Student: The target is the probable GTP-binding protein EngB from unclassified Gammaproteobacteria: MPFSQNSDFMLSAKNIKQFPNDSGIEIAFVGRSNSGKSSAINAILNRRKLAKTSKMPGRTQLVNFFSVRDIDHRIVDLPGYGYAKVSNEIKSDWERMVESYLHSRTSLAGLFITVDSRRGLNDLDKMMLSWTESSSMPTIVLLTKADKISKNLYRQLKSTVDISLPVLSSSLLFSSISGEGVLEAQTQLSNWFSINL

The starting nanobody, numbered sequentially like the target, is: QVQLQESGGGSVQAGGSLRLSCVASGSDIRIALADWYRQAPGKQRELVAGIRFGDSTNYGDFVKGRFTISRDNAKNTVYLQMDSLKPEDTAVYYCAALIRQRGAPGAAYWGHGTQVTVSS

A model of the two together, with the target as the first chain:
């Protein structure tokens, strides 16, 4: 509840020079386009349209920053990977930008990875998970869109994903529509923020 | 059972030094990031120093180069070297950390604090 009434958009950045001051604590969201990332941010922050799903800038990859309680507690919406097949060069550009964010932000303290449960982990999801294991970054995978499949199939997909996860990673069944997993994700977010007063 | 335990506090004369330690204990754990905070009687808790992944550090303005945060990942330990201590540094010092554990996304933990007293 504490973050929902004080969450606001701060800025969009196309490069490191445009990032806000690196004080306090940031929690980032990453995932493929259409993985439900914007909906997850909105559900966790108890807002309807704070994070937007509607725009796909051309080749520009924007990093969106939101304040949660104040300017020192932030959510970061990392750019999604497009749904269409992309060249290795375009994929490498996305990797370089995301890697640049992850290594440049000293305030980064945790990561939500959104994965459409019907699709499972893709190569970029696996790359992110490998990075979080090697860097010890606190991480949880949100298995989104639980409302689109039967409960038995959804749990089978979770089991398949969990087998593929690194030892220190975990997943959470999540639906912004039904509310499954929202409270657990909010609790985790609040816990991560509690290290910074 | 993940726990943080501070040690190394005590009494020292102004101008002296202390080294605080914060040990994280538990099975299959890793410290992702850690902070030292302090609280003097009647005052709000304030950040002293923080260390993030990649060993990036930050300090409260009052530190003015006198304190150094560091860590030893093999020992799951975070240190605060405190030099040129002043009576104004008298406080309870707390360790806080985000700690990853097997099968969990990582969580924040706080130690119970260690008293530092600096006499003039």
């Amino acid at each position: 509840m504490p973050f929902s009434q004080n969450s606001d958009f701060m800025l969009s950045a196309k490069n490191i020079k445009q990032f806000p001051n690196d004080s306090g604590i940031e929690i980032a969201f990453v995932g493929r386009s259409n993985s439900g990332k914007s909906s997850a941010i909105n559900a966790i922050l108890n807002r309807r349209k704070l994070a937007k799903t509607s725009k796909m800038p051309g080749r520009t990859q924007l990093v969106n920053f939101f304040s949660v309680r104040d300017i020192d507690h932030r959510i970061v919406d990392l750019p999604g990977y497009g749904y269409a097949k992309v060249s290795n060069e375009i994929k490498s550009d996305w990797e370089r930008m995301v890697e640049s964010y992850l290594h440049s932000r000293t305030s980064l303290a945790g990561l939500f990875i959104t994965v459409d449960s019907r699709r499972g982990l893709n190569d970029l999801d696996k790359m992110m998970l490998s990075w979080t294991e090697s860097s010890s970054m606190p991480t949880i995978v949100l298995l989104t869109k639980a409302d689109k499949i039967s409960k038995n199939l959804y749990r089978q997909l979770k089991s398949t994903v969990d087998i593929s996860l690194p030892v220190l990673s975990s997943s959470l069944l999540f639906s912004s529509i039904s509310g499954e997993g929202v409270l657990e994700a909010q609790t985790q977010l609040s816990n991560w923020f509690s290290i910074n007063l | 059972q993940v726990q943080l335990q501070e040690s190394g506090g005590g009494s020292v004369q102004a101008g002296g030094s202390l080294r605080l330690s914060c040990v994280a204990s538990g099975s299959d754990i890793r410290i992702a990031l850690a902070d030292w905070y302090r609280q003097a009687p009647g005052k709000q808790r304030e950040l002293v120093a923080g260390i993030r992944f990649g060993d990036s550090t930050n300090y409260g303005d009052f530190v003015k180069g006198r304190f150094t945060i560091s860590r030893d990942n093999a020992k799951n330990t975070v240190y605060l070297q405190m030099d040129s201590l002043k009576p104004e540094d008298t406080a309870v010092y707390y360790c806080a950390a985000l700690i990853r554990q097997r099968g969990a996304p990582g969580a924040a933990y706080w130690g119970h604090g260690t008293q530092v007293t600096v006499s003039s």

Tutor: Every structure and binding outcome here is a computed prediction, not a measurement.

Student: How would you characterise the impact of the binder mutation A to V at position 104 on the bound state?

Tutor: The bound state is predicted to be destabilised, so the starting design remains our reference, the best so far. In CDR3, A104 grazes target L168 and S170, while valine grazes only L168. Binder G103 loses its backbone hydrogen bond to target V167, and binder S56 loses contact with target T106. The branched side chain may disturb the loop's backbone.

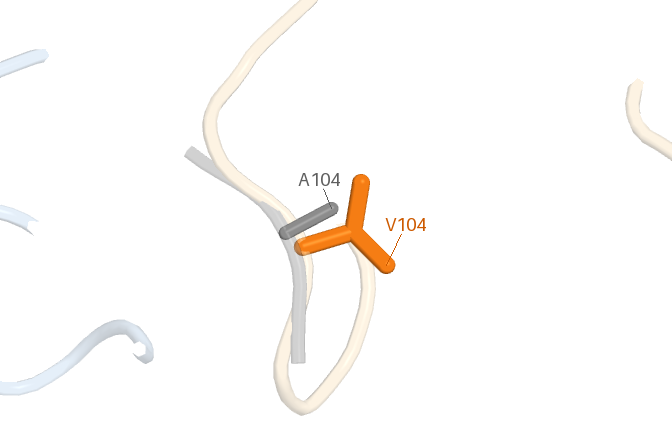
A to V at position 104, old binder overlaid on the new pose, with the old side chain gray and the new orange; target residues, blue in close-ups, are too distant to appear. Each close-up shows one of several predicted models, with close polar atoms joined by dashes; only those that persist from model to model count as bonds in the text.

Student: Any binding penalty from L to Y at position 98?

Tutor: Yes, a large predicted penalty. This CDR3 leucine nestles among target A109, P138, W192 and I195, and the tyrosine variant has no reliable modelled pose. That hydrophobic patch probably cannot accommodate a larger ring with a polar tip.

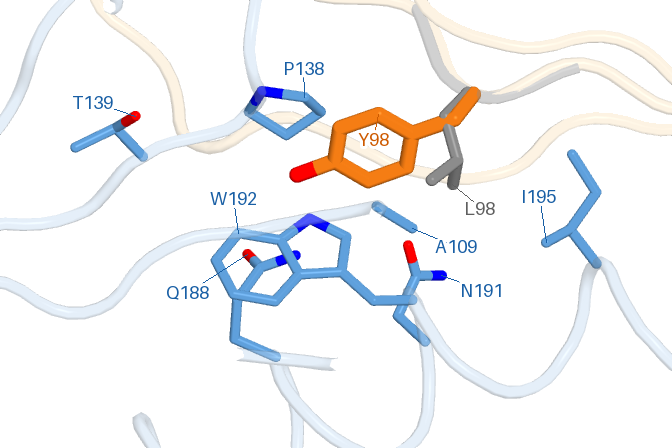
L to Y at position 98, overlaid on the earlier pose, with target residues including A109, P138, W192 and I195.

Student: Tell me if R to D at position 102, together with G to L at position 106, compromises binding.

Tutor: Yes, predicted binding is severely compromised, with no dependable pose. In the reference's CDR3, R102 rests against target V167, and the G106 backbone hydrogen-bonds to target Q188 and W192. Leucine may crowd that close approach, but the charge reversal could also be responsible.

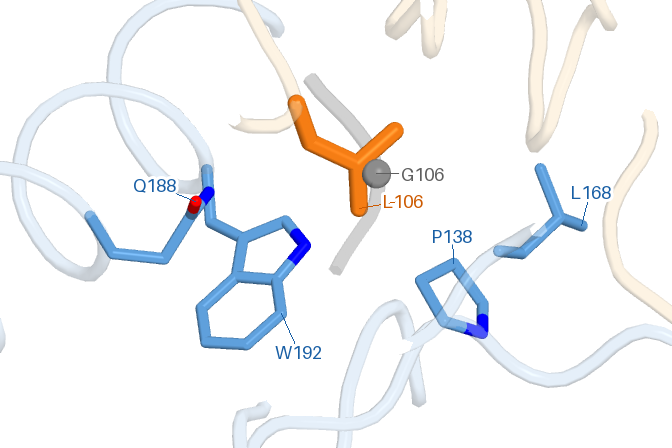
G to L at position 106, with target P138, L168, Q188 and W192.

Student: What does R to D at position 52 do to the bound state?

Tutor: It is strongly destabilised in the prediction. R52, in CDR2, lies against target T106, and the variant cannot be placed with confidence. Short, negatively charged aspartate is probably a poor substitute for arginine's long packing surface.

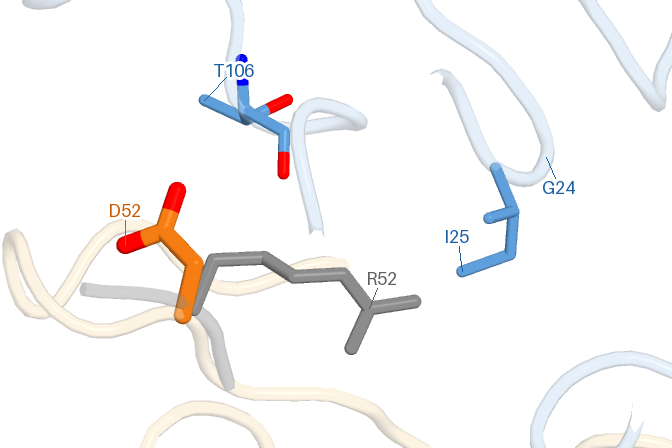
R to D at position 52, overlaid on the earlier pose, with target G24, I25 and T106.

Student: Is there a penalty for S to R at position 56?

Tutor: None; it's a predicted bonus, and this becomes the reference. The CDR2 serine sits against target T106, whereas arginine hydrogen-bonds to the backbone of target H103. Its length plausibly brings a donor to a carbonyl that serine cannot reach.

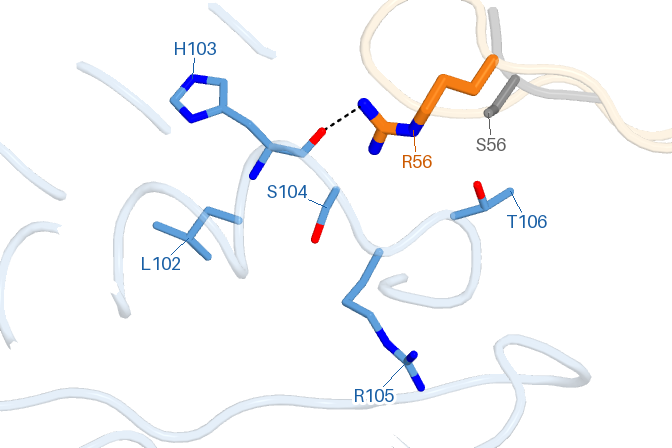
S to R at position 56, with target L102 through T106.

Student: Does A to E at position 107 compromise binding?

Tutor: It doesn't; it strengthens predicted binding, and E107 joins R56 in the reference. The CDR3 alanine only brushes target N191 and W192. Glutamate hydrogen-bonds to N191, whose amide can donate to a carboxylate, which likely explains the gain.

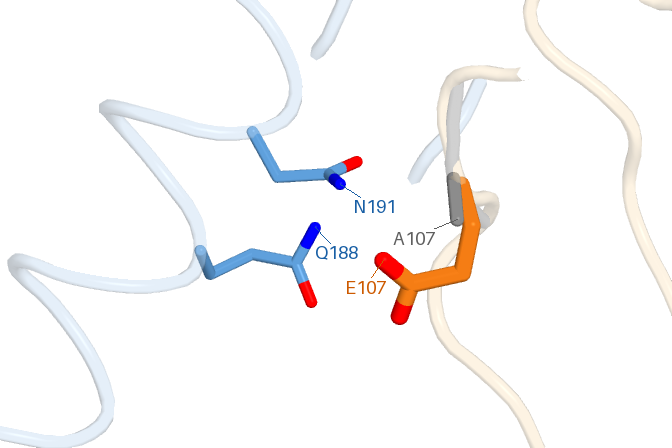
A to E at position 107, with target Q188 and N191.

Student: How does the bound state respond to A to Y at position 97?

Tutor: It is greatly destabilised in the model. Either residue at this CDR3 position hardly meets target I195. Elsewhere, binder L98 loses target I195, binder A32 loses target S136, and binder R100 loses its hydrogen bond to the target M137 backbone. Gains, including a salt bridge from binder R30 to target E133, don't compensate. The bulky ring may displace its neighbours.

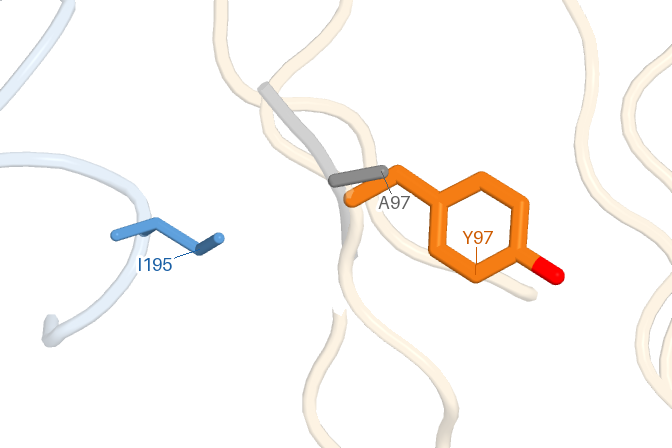
A to Y at position 97, with target I195.

Student: Any binding penalty from A to L at position 108?

Tutor: Yes, a heavy one is predicted, and no trustworthy pose emerges. A108, in CDR3, sits against target N191 and hydrogen-bonds to it through its own backbone. A bigger side chain probably prevents so close a fit.

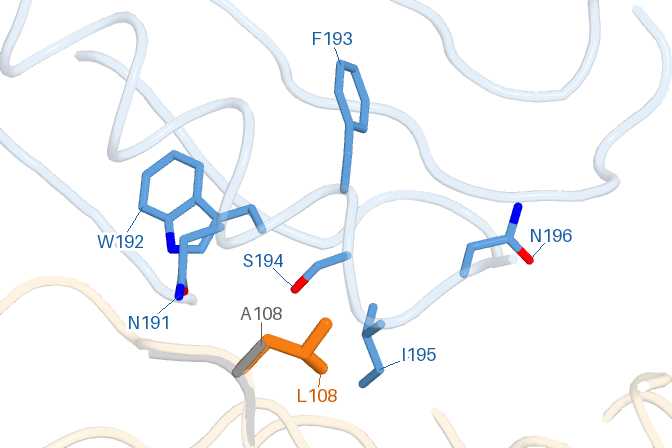
A to L at position 108, overlaid on the earlier pose, with target N191 through N196.

Student: Tell me if A to V at position 96 compromises binding.

Tutor: Yes, modelled binding suffers badly. Both side chains contact target I195 from the base of CDR3, but binder framework residue W110 loses a hydrogen bond to the target S194 backbone. Crowding is possible, though the contacts don't fully explain so large a drop.

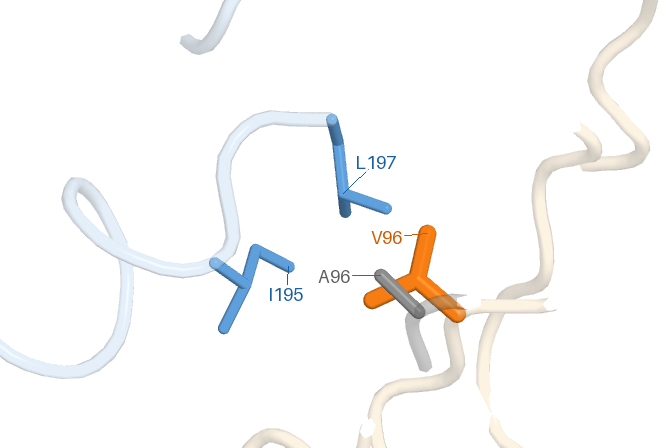
A to V at position 96, with target I195 and L197.

Student: How would you characterise the step combining R to V at position 52 and G to N at position 106?

Tutor: The computed bound state is sharply destabilised, leaving no credible pose. In the reference, R52 touches target T106 and hydrogen-bonds to its backbone, while binder G106 bonds to target Q188 and W192. Valine's side chain cannot donate a hydrogen bond, and asparagine may not fit where glycine does. Their effects can't be separated here.

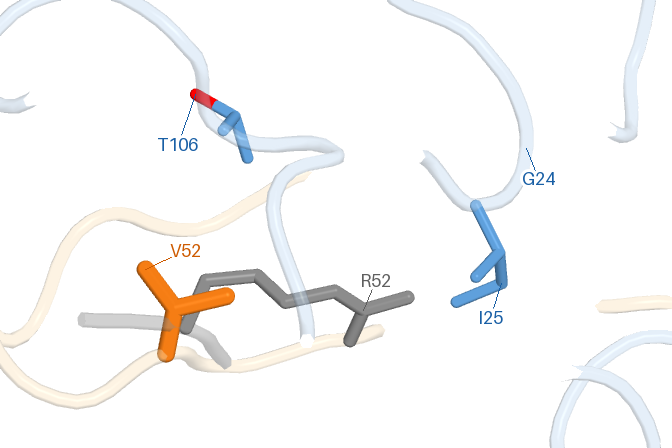
R to V at position 52, overlaid on the earlier pose, with target G24, I25 and T106.

Student: Any penalty from R to P at position 30 with L to V at position 98?

Tutor: Yes, a steep predicted penalty, and the pose is uncertain. R30, in CDR1, hydrogen-bonds to the target E133 backbone and leans on target L168. Proline could distort that loop, while valine may fall short of the hydrophobic patch that binder L98 reaches. Either or both could matter.

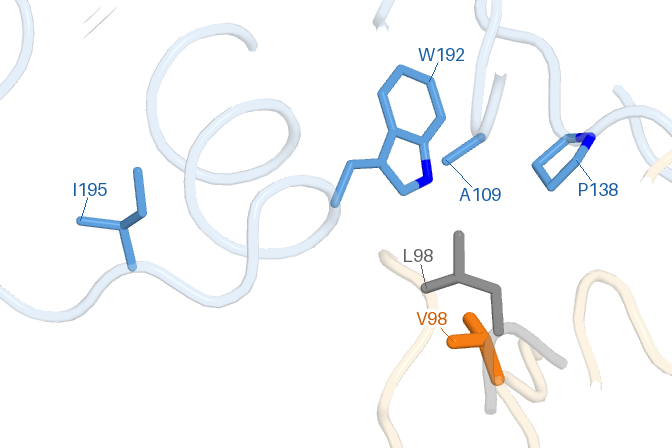
L to V at position 98, with target A109, P138, W192 and I195.

Student: Tell me if G to A at position 103, plus A to S at position 104, compromises binding.

Tutor: It doesn't; binding is expected to strengthen, and both mutations enter the reference. Binder A103 keeps the backbone-to-backbone hydrogen bond with target V167, and binder S104 adds one with target L168, which alanine only skimmed. Binder R30 also gains contact with target S136, and binder R56 with the target's own S104. Better backbone pairing may be the reason, but neither mutation earns the credit alone.

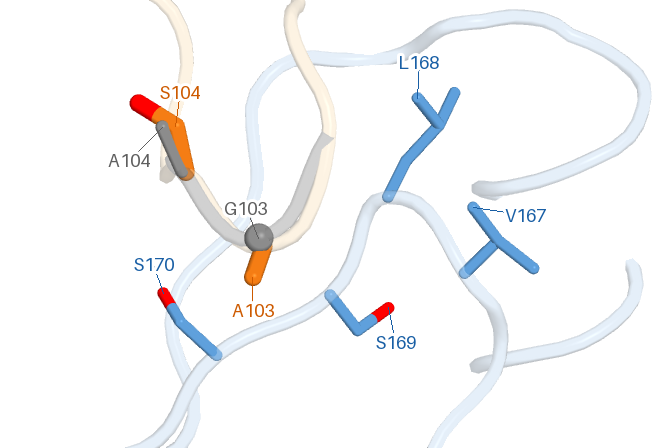
G to A at position 103 and A to S at position 104, with target V167 through S170.

Student: What is the impact of R to F at position 102 on the bound state?

Tutor: It is predicted to be greatly destabilised. Binder R102 contacts target V167, yet phenylalanine yields no reliable pose despite being hydrophobic like that partner. Arginine's flexibility or charge may matter, although that contact alone doesn't tell us.

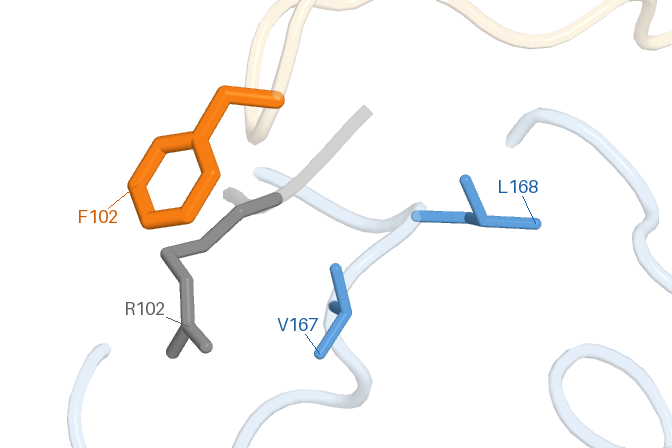
R to F at position 102, with target V167 and L168.

Student: Any binding penalty from Q to R at position 101?

Tutor: None is predicted, and no bonus either, so the reference keeps glutamine. Both residues only graze target L168 from CDR3. Binder L33 gains contact with target I195, binder R56 trades contact with target S104 for a hydrogen bond to the target L102 backbone, and binder E107 loses its bond to target N191. These changes may roughly cancel.

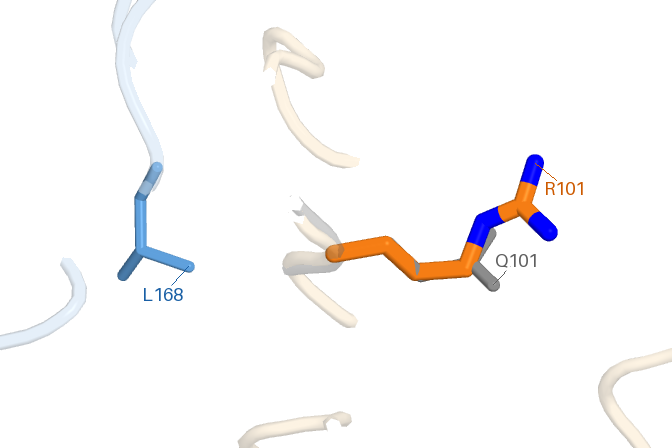
Q to R at position 101, with target L168.

Student: Do R to N at position 100 and E to L at position 107 together compromise binding?

Tutor: Yes, predicted binding is compromised. R100, in CDR3, lies along target S136, M137, P138 and L168, hydrogen-bonding to the backbones of M137 and L168. Asparagine still touches L168 but bonds to the S136 backbone instead. Binder L107 loses glutamate's bond to target N191. Elsewhere in the binder, R30 and L98 lose contacts while F53 and P105 gain some. Both mutations plausibly contribute.

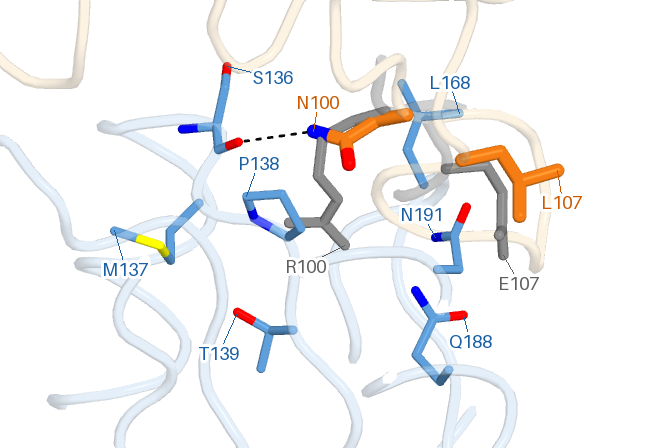
R to N at position 100 and E to L at position 107, with target S136 through T139, L168, Q188 and N191.

Student: How does R to Y at position 100 affect the bound state?

Tutor: It is severely destabilised in the prediction, with no convincing pose. A rigid ring probably cannot follow arginine's path between target P138 and L168 or reproduce its hydrogen bonds, whereas the smaller asparagine can at least be accommodated.

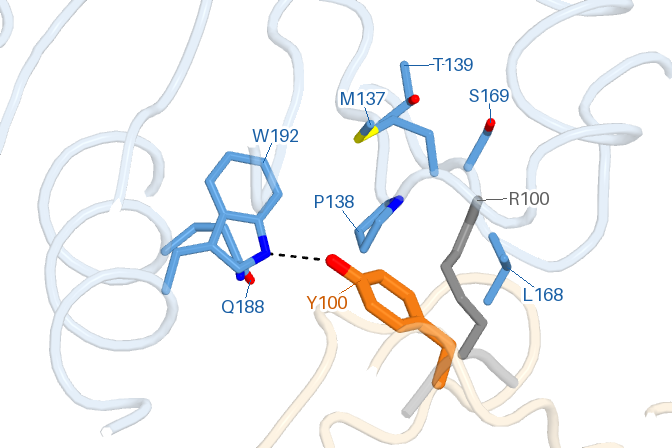
R to Y at position 100, with target residues including M137, P138 and L168.

Student: Any penalty from R to K at position 30?

Tutor: None, and no bonus either, in the prediction, so R30 stays. Lysine loses the hydrogen bond to the target E133 backbone and only brushes target S136 and L168. Binder Y37 also loses its bond to target N196, and binder R56 its contact with target S104. These interactions seem dispensable.

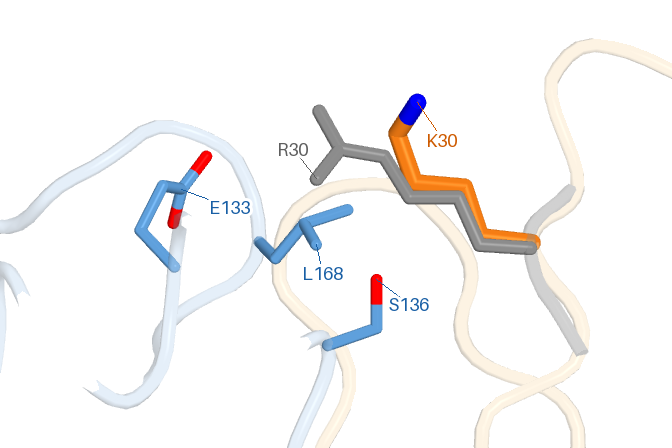
R to K at position 30, with target E133, S136 and L168.

Student: Which design comes out best overall?

Tutor: The one carrying S to R at position 56, G to A at position 103, A to S at position 104 and A to E at position 107. It has a confidently modelled interface and is predicted to bind far better than the start: QVQLQESGGGSVQAGGSLRLSCVASGSDIRIALADWYRQAPGKQRELVAGIRFGDRTNYGDFVKGRFTISRDNAKNTVYLQMDSLKPEDTAVYYCAALIRQRASPGEAYWGHGTQVTVSS

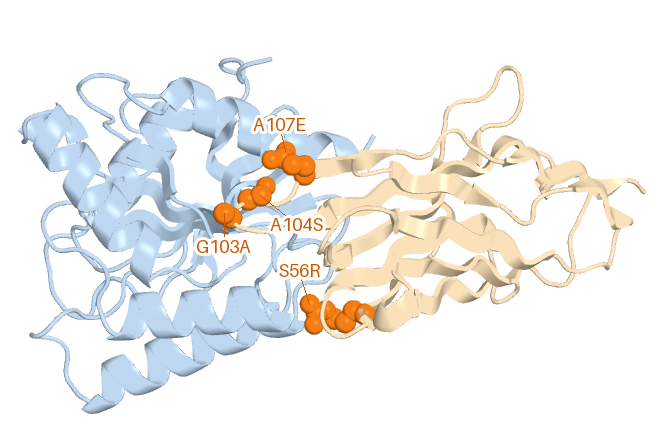
The whole final complex, with the target pale blue, the binder pale orange and side chains that differ from the start as orange spheres.

Student: So what does this target want from a binder?

Tutor: The predictions favor a closely fitted CDR3. That means leucine at 98 for the hydrophobic patch of target A109, P138, W192 and I195, and arginine at 100 to reach the backbones of target M137 and L168. The backbone of binder A103, S104 and P105 pairs with that of target V167, L168 and T139, while glutamate at 107 accepts a hydrogen bond from target N191.

They also favor long hydrogen-bond donors in CDR2, with arginines at 52 and 56 reaching the target backbone between H103 and T106. Binder positions 30 and 101 look more forgiving, accepting lysine and arginine respectively.

They disfavor enlarging the binder's alanines at 96, 97 and 108, placing aromatic rings at 98, 100 or 102, aspartate at 52 and valine at 104. Glycine is the cautious choice at 106, though its replacements appear only alongside other mutations.